# Stepwise mutation of a nanobody against a bacterial chromosome partitioning protein

The target was a bacterial chromosome partitioning protein.

Target sequence: MKIIAIANQKGGVAKTTSTYNLAAAKAVASKKNRVLMIDLDPQASLTISCGLEPGTGNMEKYNICALFETDKHKQINPAECCFTVDATGLENLYLLPSDLELAVKEGNLIGTRNSDVRLYTALEQLAPYFDYCFIDCPPQLGTLLRNALTAANEVIVPSKTDYLSYRGLKALMETIEGIRSGDGARSLNPDLEFRGVIATLYKGSSNDHRDVLELLKKNYNVLGVVKDTVEVNRRLIEGLPIVLANKGAEVSGVYKNIADKIQK

Starting nanobody, numbered sequentially along the chain: QLQLVESGGGLVQAGGSMRLSCAASGSIFLQPMGWHRQAPGKQRELVAAIQLDKTDYDDSVKGRFTISRDNTKNTVYLQMNSLKVEDTAVYYCARFRFSGGDYYYWGQGTQVTVSS

Predicted complex (target, then binder):
């Protein structure tokens, strides 16, 4: 299973949009691709973007919190928490939904054994069922983000095309390197790779955005440029990824091109 | 929308056997599937459920009924052996629905009639 963490410390619309569109593009590319999305953010933005209300129906029990349960008598098989994203009509796109209780579960992990490898352990159990996994990471530098980076093969960083967002990339790169190197201790994930940046919310009419895009291209691998359009913002509200709702859009082409280069 | 179509129902003598099939219009992979039944004048009740390789049965059918599935055909089966008159009901295929007020997608049902 190829595991991609979608991470940015700065909160914003592009992380969840990028996760959903990359995963959907991968699922559309071939029906043989079994694609899992994991909503690892307590705010549940990816779950909501899929047209779902966290904590309702079967998601009350079968959600991401099950992967962080420490009581052996309450543990659930992670595969029981993976459901088709019925709004898309795709048979090969799955979601492991988030829940608001995830923040409490993260707090309960402080000081416990193996707190940084729980997602890794759960994903080992899921590996026979899926070819690709996309993790919508929380913005905070905490146990949840460390779990995602410990489990992932690669990291993709959606970043707003403004100077403050560009400045913030250094701190995220240091966090990624800290996971890879182990910061003077044994690394939990020495093979973790930074794939690149997606320059998001780009306004071609803005001098500042053009300057920042040049800085991004100079210092990082830029996988694609996603323009700031009404289309991008509207799709987050309608519960569908843009690659399905508007297959001909420029934004859909950008996500498809990035997804096509991600291979097992 | 996911559709479930039951087949294989009909008339059978007590002590006989019958196999029900449920064809899904979409993937059943990893999804909890089940068979329910409704006898005349009674509420719909769970008969058997399957998720992955885990199965669960109502006590009244344990040892007589076997639920199985074929993920490549998107089909769920109910093998019913040693049938009793009390097993007479409409049998419904169900899949867990992740969202909304209803917890299941339902088939149209197939009639099973067990004669003495």
């Amino acid at each position: 299973m190829k595991i991609i963490a979608i991470a940015n410390q700065k909160g914003g619309v592009a992380k969840t949009t990028s996760t959903y569109n990359l995963a959907a593009a991968k699922a559309v590319a071939s029906k043989k691709n079994r694609v899992l999305m994991i909503d690892l953010d307590p705010q549940a933005s990816l779950t909501i973007s899929c047209g779902l209300e966290p904590g309702t129906g079967n998601m009350e029990k079968y959600n991401i919190c099950a992967l962080f349960e420490t009581d052996k008598h309450k543990q659930i098989n992670p595969a029981e928490c993976c459901f088709t994203v019925d709004a898309t009509g795709l048979e090969n796109l799955y979601l492991l939904p988030s829940d608001l209780e995830l923040a409490v579960k993260e707090g309960n992990l402080i000081g416990t054994r193996n707190s940084d490898v729980r997602l890794y352990t759960a994903l080992e159990q899921l590996a026979p069922y899926f070819d690709y996994c996309f993790i919508d990471c929380p913005p905070q530098l905490g146990t949840l983000l460390r779990n995602a980076l410990t489990a992932a093969n690669e990291v993709i960083v959606p970043s707003k095309t403004d100077y403050l967002s560009y400045r913030g990339l250094k701190a995220l790169m240091e966090t990624i390197e800290g996971i890879r190197s182990g910061d003077g201790a044994r690394s939990l994930n020495p093979d973790l790779e930074f794939r690149g940046v997606i320059a998001t919310l780009y306004k071609g009419s803005s001098n500042d955005h053009r300057d920042v895009l040049e800085l991004l291209k100079k210092n990082y691998n830029v996988l694609g440029v996603v323009k700031d359009t009404v289309e991008v913002n509207r799709r987050l509200i309608e519960g569908l990824p843009i690659v399905l709702a508007n297959k001909g859009a420029e934004v859909s082409g950008v996500y498809k091109n990035i997804a096509d280069k991600i291979q097992k | 929308q996911l559709q479930l179509v039951e087949s294989g129902g009909g008339l059978v003598q007590a002590g006989g056997s019958m196999r029900l099939s449920c064809a899904a219009s979409g993937s059943i992979f990893l999804q909890p599937m089940g068979w329910h039944r409704q006898a005349p004048g009674k509420q719909r009740e769970l008969v058997a459920a399957i998720q992955l390789d885990k199965t669960d049965y109502d006590d009244s059918v344990k040892g007589r009924f076997t639920i199985s599935r074929d993920n490549t055909k998107n089909t769920v089966y109910l093998q019913m052996n040693s049938l009793k008159v009390e097993d007479t009901a409409v049998y419904y295929c169900a899949r867990f629905r992740f969202s909304g007020g209803d917890y299941y997608y339902w088939g149209q049902g197939t009639q099973v009639t067990v004669s003495s």

All structures and mutational effects described here were computed, and none was measured experimentally.

## 1. Phe98→Asn

When Phe98→Asn was introduced into the nanobody's CDR3, the predicted verdict for binding was impairment. Neither the starting design nor the variant could be placed reliably on the target, so no contact explained the cost of exchanging an aromatic ring for a small amide. The starting sequence remained the working design.

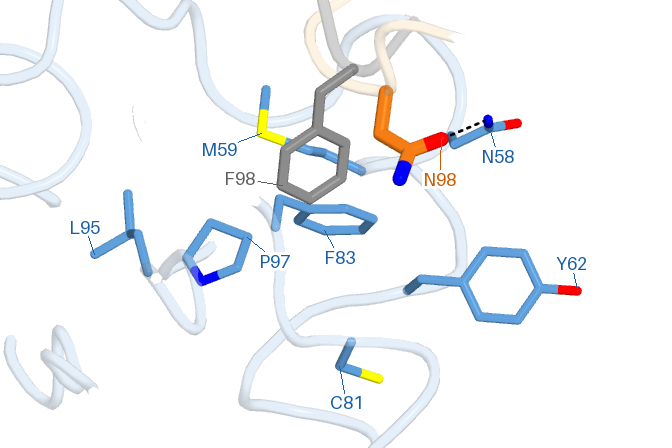
Phe98→Asn, with the old side chain in gray, the new one in orange and target residues, including Met59, Tyr62 and Phe83, in blue. Only one of the repeated predictions is pictured each time, with dashes for its possible hydrogen bonds; only those that persist from model to model count as bonds in the text.

## 2. Lys54→Arg

There was reason to expect that Lys54→Arg made binding stronger. The complex now had a defined arrangement, in which Arg54 of CDR2 formed a salt bridge with target Glu80. Since both side chains are positive, the benefit probably came from arginine's flat guanidinium group, which can meet a carboxylate with paired hydrogen bonds. The mutation was kept.

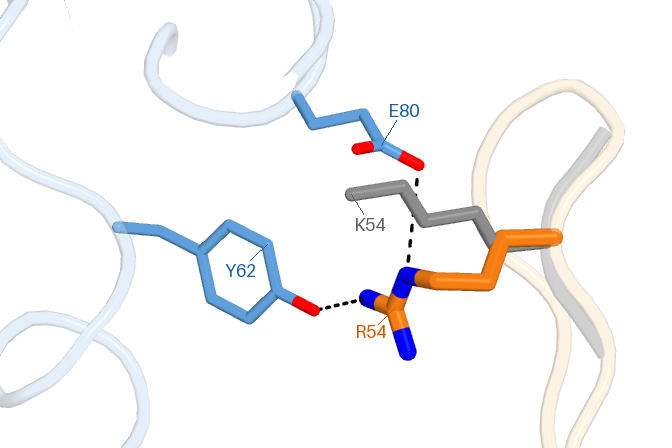
Lys54→Arg with the two binders superposed, beside target Tyr62 and Glu80.

## 3. Leu30→Ile/Arg97→Ser/Gly100→Glu

With the working design as the baseline, Leu30→Ile/Arg97→Ser/Gly100→Glu sharply lowered predicted affinity. Leu30 of CDR1 had rested against target Tyr129 and Phe130, whereas Arg97 and Gly100 of CDR3 had only grazed target Asp86 and Thr56, respectively. The variant had no reliable binding mode. Isoleucine, branched closer to the backbone, may have fitted the aromatic patch poorly, but the two charge changes could also have been responsible. All three were discarded.

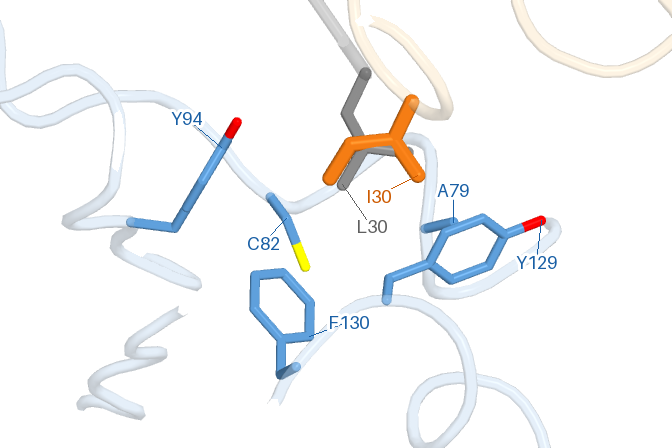
Leu30→Ile beside target Tyr94, Tyr129 and Phe130.

## 4. Gly26→Lys

On introducing Gly26→Lys, the computed verdict was improved binding. Gly26 of CDR1 had scarcely reached target Glu91. Lysine lay against that residue, and the backbone of neighbouring Ser27 gained a hydrogen bond to it. A long, positive side chain plausibly suited this acidic loop position, and Lys26 joined the working design.

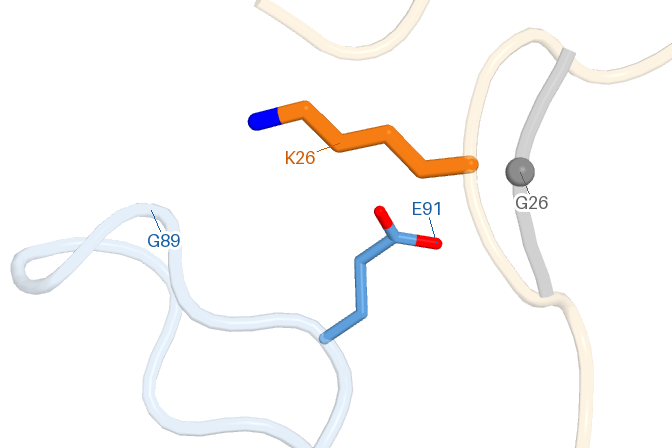
Gly26→Lys with target Gly89 and Glu91.

## 5. Leu30→Val/Arg54→Asn/Tyr105→His

Leu30→Val/Arg54→Asn/Tyr105→His was expected to make binding much weaker. Leu30 had nestled among target Tyr94, Tyr129 and Phe130, Arg54 had bonded to target Tyr62 and Glu80, and Tyr105 of CDR3 had hydrogen-bonded to target Asp86. Every replacement was smaller, and asparagine also lacked the charge for a salt bridge. The variant could not be positioned with confidence and was rejected, although the loss could not be assigned to any one mutation.

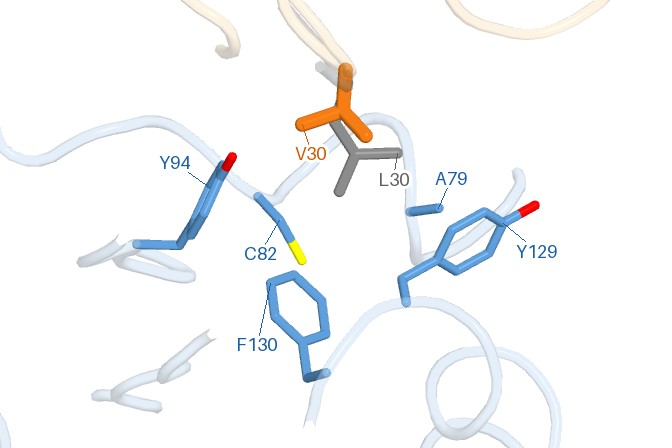
Leu30→Val with the two binders superposed, near target Tyr94, Tyr129 and Phe130.

## 6. Phe98→Asn

Relative to a working design that now carried Lys26 and Arg54, Phe98→Asn greatly lowered modelled affinity. The phenyl ring had sat against target Leu52, Met59 and Phe83, and without it no dependable complex emerged. In this CDR3, a small polar amide apparently could not make up for the lost hydrophobic packing. Phe98 was retained.

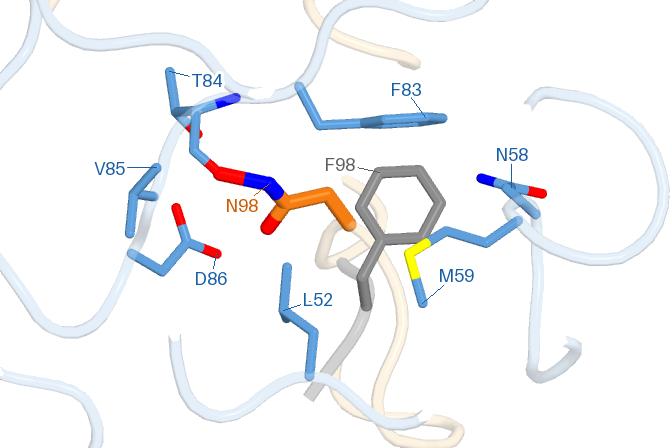
Phe98→Asn among target Leu52, Met59, Phe83, Thr84 and Asp86.

## 7. Phe29→Met

When Phe29→Met was introduced, the prediction was severely impaired binding. Phe29 of CDR1 had leaned on target Arg34 and Tyr129 while its backbone hydrogen-bonded to target Tyr94. The variant's placement was uncertain, perhaps because flexible methionine did not reproduce the ring's flat contact surface in this background. The working design was unchanged.

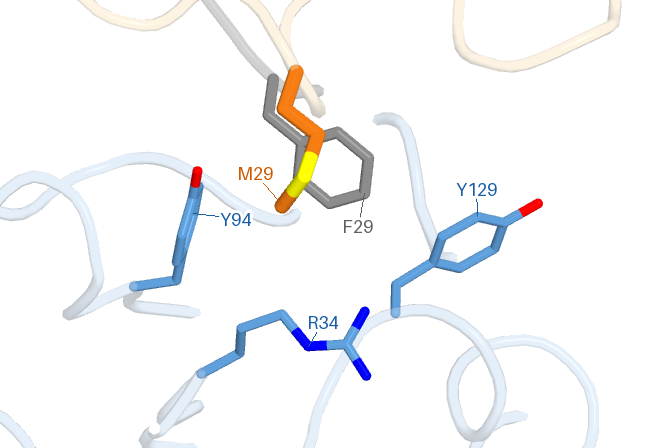
Phe29→Met with target Arg34, Tyr94 and Tyr129.

## 8. Leu52→Trp

There were grounds to expect that Leu52→Trp in the nanobody's CDR2 made binding far weaker. The leucine had fitted against target Ala79 and Tyr129, and no convincing complex was found with tryptophan. As both residues are hydrophobic, the bulk of the indole was the likelier difficulty. The mutation was dropped.

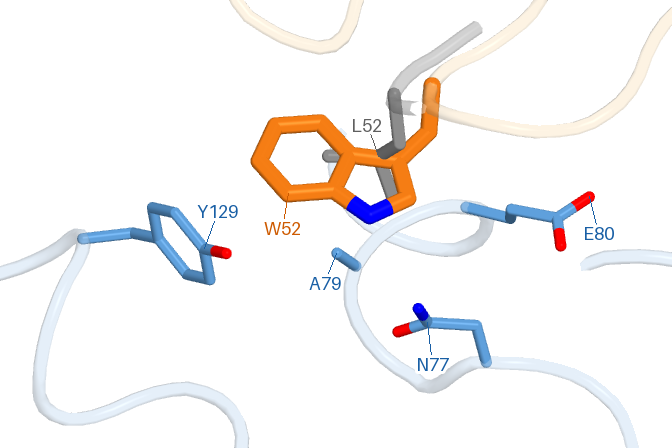
Nanobody Leu52→Trp beside target Asn77, Ala79, Glu80 and Tyr129.

## 9. Tyr103→Asn

Compared with the working design, Tyr103→Asn lowered predicted affinity. Tyr103 of CDR3 had covered target Gly57, whereas asparagine made no lasting contact. Glycine leaves backbone exposed for a ring to lie on, and new packing between nanobody Phe98 and target Pro97 seemingly did not repay that loss. Tyrosine stayed.

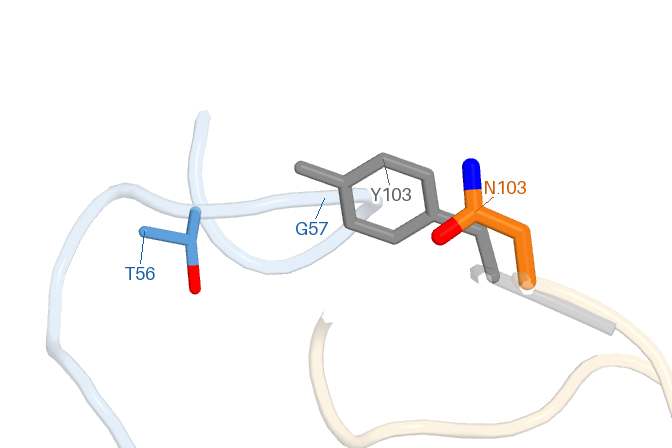
Tyr103→Asn next to target Thr56 and Gly57.

## 10. Phe29→Tyr/Arg54→Thr/Phe96→Trp

With Phe29→Tyr/Arg54→Thr/Phe96→Trp in place, the computed verdict was a large impairment of binding. Phe29 had contacted target Arg34, Tyr94 and Tyr129, and Phe96 of CDR3 had lain against target Asn58. Both rings were enlarged, while short, neutral threonine replaced the arginine that had reached target Tyr62 and Glu80. Either crowding or the missing salt bridge could have explained why the variant found no settled orientation. It was not carried forward.

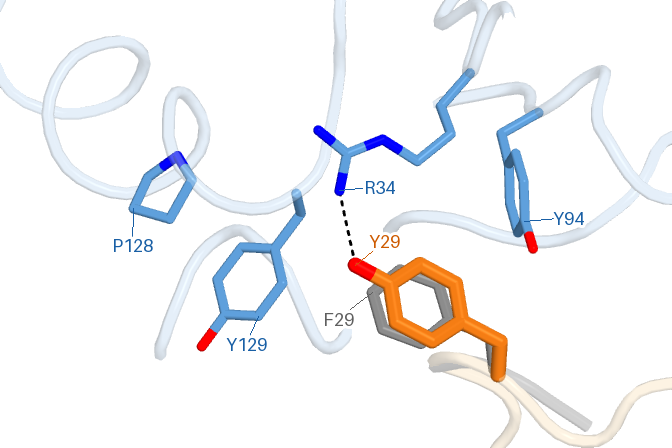
Phe29→Tyr with target Arg34, Tyr94, Pro128 and Tyr129.

## 11. Asp53→Glu/Phe96→Pro/Phe98→Asn

There was reason to expect that Asp53→Glu/Phe96→Pro/Phe98→Asn made binding much stronger. Position 53 of CDR2 had no stable target contact before or after, and Pro96 only brushed target Asn58, where phenylalanine had packed. Asn98 gave up target Leu52 and Met59 but lay against Phe83 and Asp86. It hydrogen-bonded to the backbone and side chain of target Thr84 and, through its own backbone, to Asp86. Elsewhere, nanobody Leu52 and Tyr103 lost their packing on target Tyr129 and Gly57, respectively, and Tyr105 lost its hydrogen bond to target Asp86.

Phe98→Asn alone had twice been unfavorable, so its effect appeared to depend on its companions. Proline, which restricts the backbone, may have shaped CDR3 so that the amide met polar partners, but no variant isolated this effect. All three mutations entered the working design.

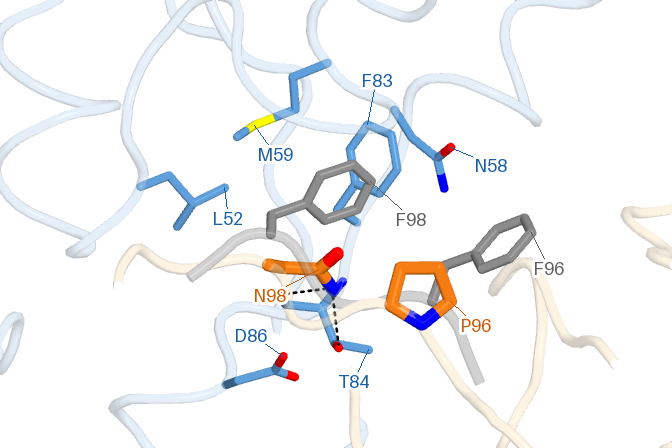
Phe98→Asn and Phe96→Pro with target Asn58, Phe83, Thr84 and Asp86.

## 12. Phe29→Met/Arg95→Lys/Ser99→Gly

With the updated working design as the baseline, Phe29→Met/Arg95→Lys/Ser99→Gly raised predicted affinity. Whereas Phe29 had packed against target Arg34 and Tyr129, Met29 settled among target Tyr94, Tyr129 and Phe130 and made a backbone hydrogen bond to Tyr94. In CDR3, Lys95 preserved arginine's salt bridge with target Asp86 but not its hydrogen bond to Thr84, and position 99 remained in marginal contact with target Gly51 and Leu52. Nanobody Gln31 and Asn98 gained hydrogen bonds to target Thr84 and Asp86, respectively.

The contrast with step 7 suggested that methionine could adapt to the aromatic patch once other residues had changed, although its own contribution was not separable. The three mutations were kept together.

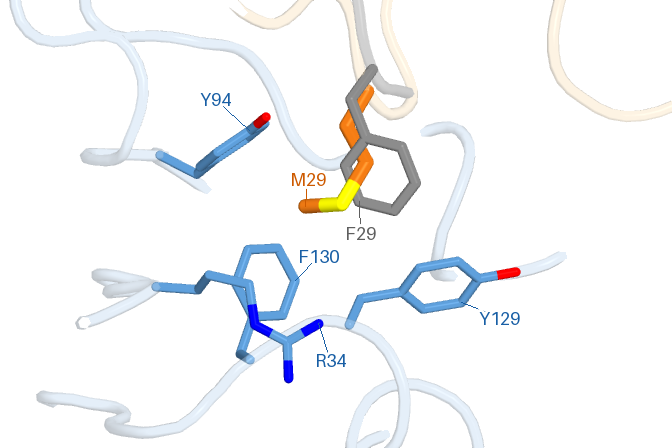
Phe29→Met with target Arg34, Tyr94, Tyr129 and Phe130.

## 13. Pro32→Leu/Lys95→Arg/Gly101→Asp

When Pro32→Leu/Lys95→Arg/Gly101→Asp was introduced, the predicted verdict for binding was impairment. Little changed at the mutated sites: position 32 of CDR1 still skimmed target Asn58, position 95 still paired with target Asp86, and position 101 of CDR3 still lacked a steady partner. Nanobody Gln31, however, lost its packing on target Phe83 and its hydrogen bonds to the backbone of Cys82 and Thr84. This apparently outweighed new packing by nanobody Leu30 and Leu52 on target Tyr94 and Tyr129, respectively. The variant was set aside.

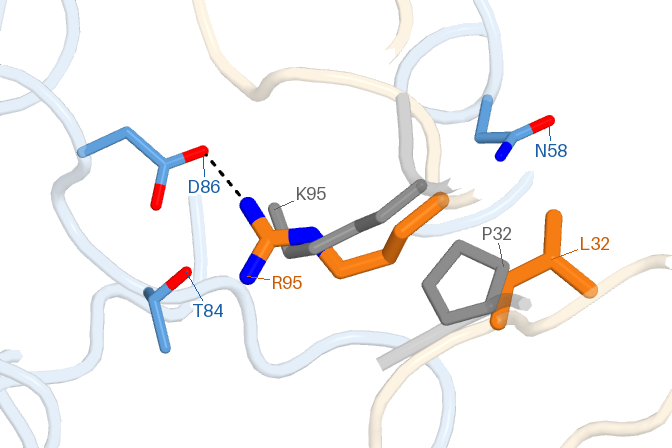
Lys95→Arg and Pro32→Leu with target Asn58, Thr84 and Asp86.

## 14. Arg54→Trp

Arg54→Trp was expected to make binding far weaker. Arginine had provided a hydrogen bond to target Tyr62 and a salt bridge with target Glu80, and the variant had no trustworthy placement. A bulky, neutral indole cannot form that ion pair, so this single mutation supported the inference that Arg54 was an anchor. Arginine was retained.

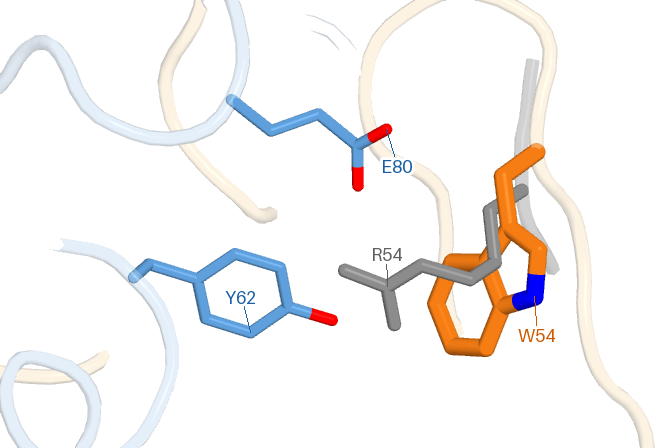
Arg54→Trp beside target Tyr62 and Glu80.

## 15. Gly101→Asp

Against the working design, Gly101→Asp lowered computed affinity. Glycine had made no persistent contact, aspartate only just reached target Thr56, and nanobody Asn98 lost a hydrogen bond to target Asp86. The cost was probably indirect, arising from reduced flexibility or added negative charge in CDR3, and may also have contributed in step 13. Gly101 stayed.

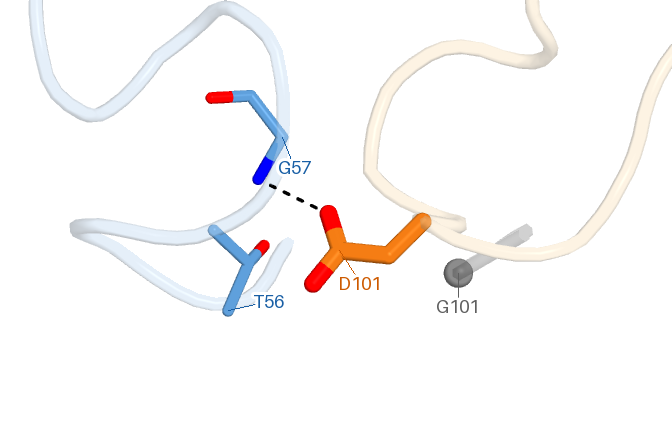
Gly101→Asp near target Thr56 and Gly57.

## 16. Gln51→Lys/Lys95→Arg/Gly101→Asp

On introducing Gln51→Lys/Lys95→Arg/Gly101→Asp, the modelled verdict was impaired binding. Lys51 of CDR2, like glutamine before it, lay against target Glu80 and hydrogen-bonded to its backbone. Arg95 kept the salt bridge with target Asp86 and added a hydrogen bond to Thr84, Leu30 gained packing on target Tyr94, and position 101 remained without a stable contact.

Nanobody Gln31 nevertheless lost the same contacts with target Cys82, Phe83 and Thr84 as in step 13. Gly101→Asp alone had not removed them, which hinted that the shared Arg95 disturbed Gln31, at least alongside Asp101. These mutations were not adopted.

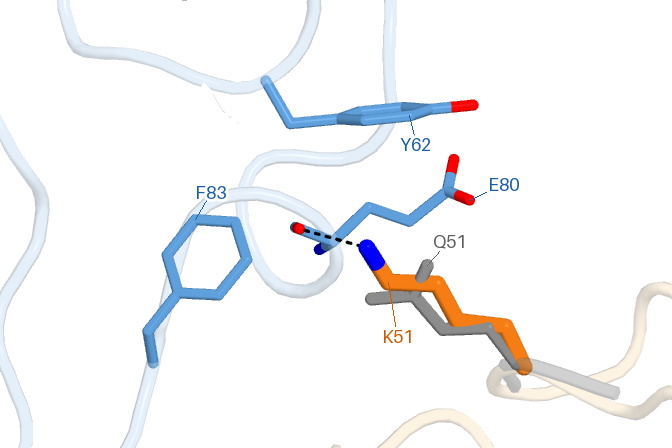
Gln51→Lys with target Tyr62, Glu80 and Phe83.

## The resulting design and the target's preferences

The best design overall came from step 12 and carried Gly26→Lys/Phe29→Met/Asp53→Glu/Lys54→Arg/Arg95→Lys/Phe96→Pro/Phe98→Asn/Ser99→Gly. It was predicted to bind far better than the starting nanobody, with a confidently modelled interface.

Final sequence: QLQLVESGGGLVQAGGSMRLSCAASKSIMLQPMGWHRQAPGKQRELVAAIQLERTDYDDSVKGRFTISRDNTKNTVYLQMNSLKVEDTAVYYCAKPRNGGGDYYYWGQGTQVTVSS

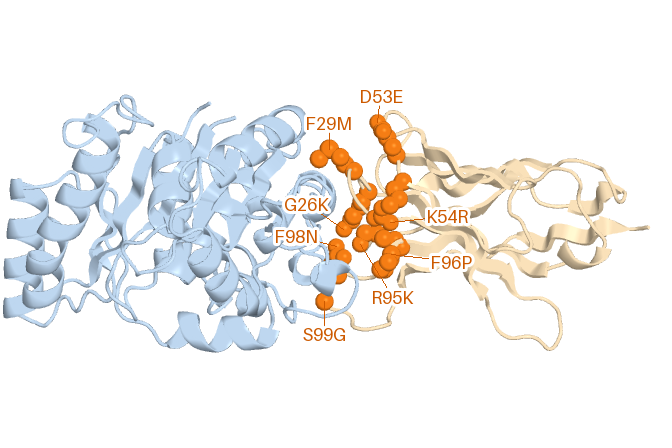
The whole final complex, with the target in pale blue, the nanobody in pale orange and side chains that differ from the start as orange spheres.

The predictions favored a binder that met three acidic target residues with positive side chains: Lys26 against Glu91, Arg54 paired with Glu80, and Lys95 paired with Asp86. Position 54 was particular, since arginine outperformed both lysine and tryptophan. Hydrophobic side chains of moderate size were favored at Met29 and Leu30, on the target's aromatic patch around Tyr129 and Phe130, and at nanobody Leu52, beside target Ala79. Neutral amides completed the interface, with Gln31, Gln51 and Asn98 hydrogen-bonding along the target stretch from Glu80 to Asp86.

The predictions disfavored tryptophan at nanobody position 52 or 54, aspartate at 101 and, where it was tested, asparagine in place of Tyr103. Combinations that replaced Leu30 or loosened Gln31 also fared poorly. Met29 and Asn98 were unfavorable as single mutations in earlier backgrounds, so the predictions supported them only with their accompanying changes, including the remodelled CDR3 containing Pro96.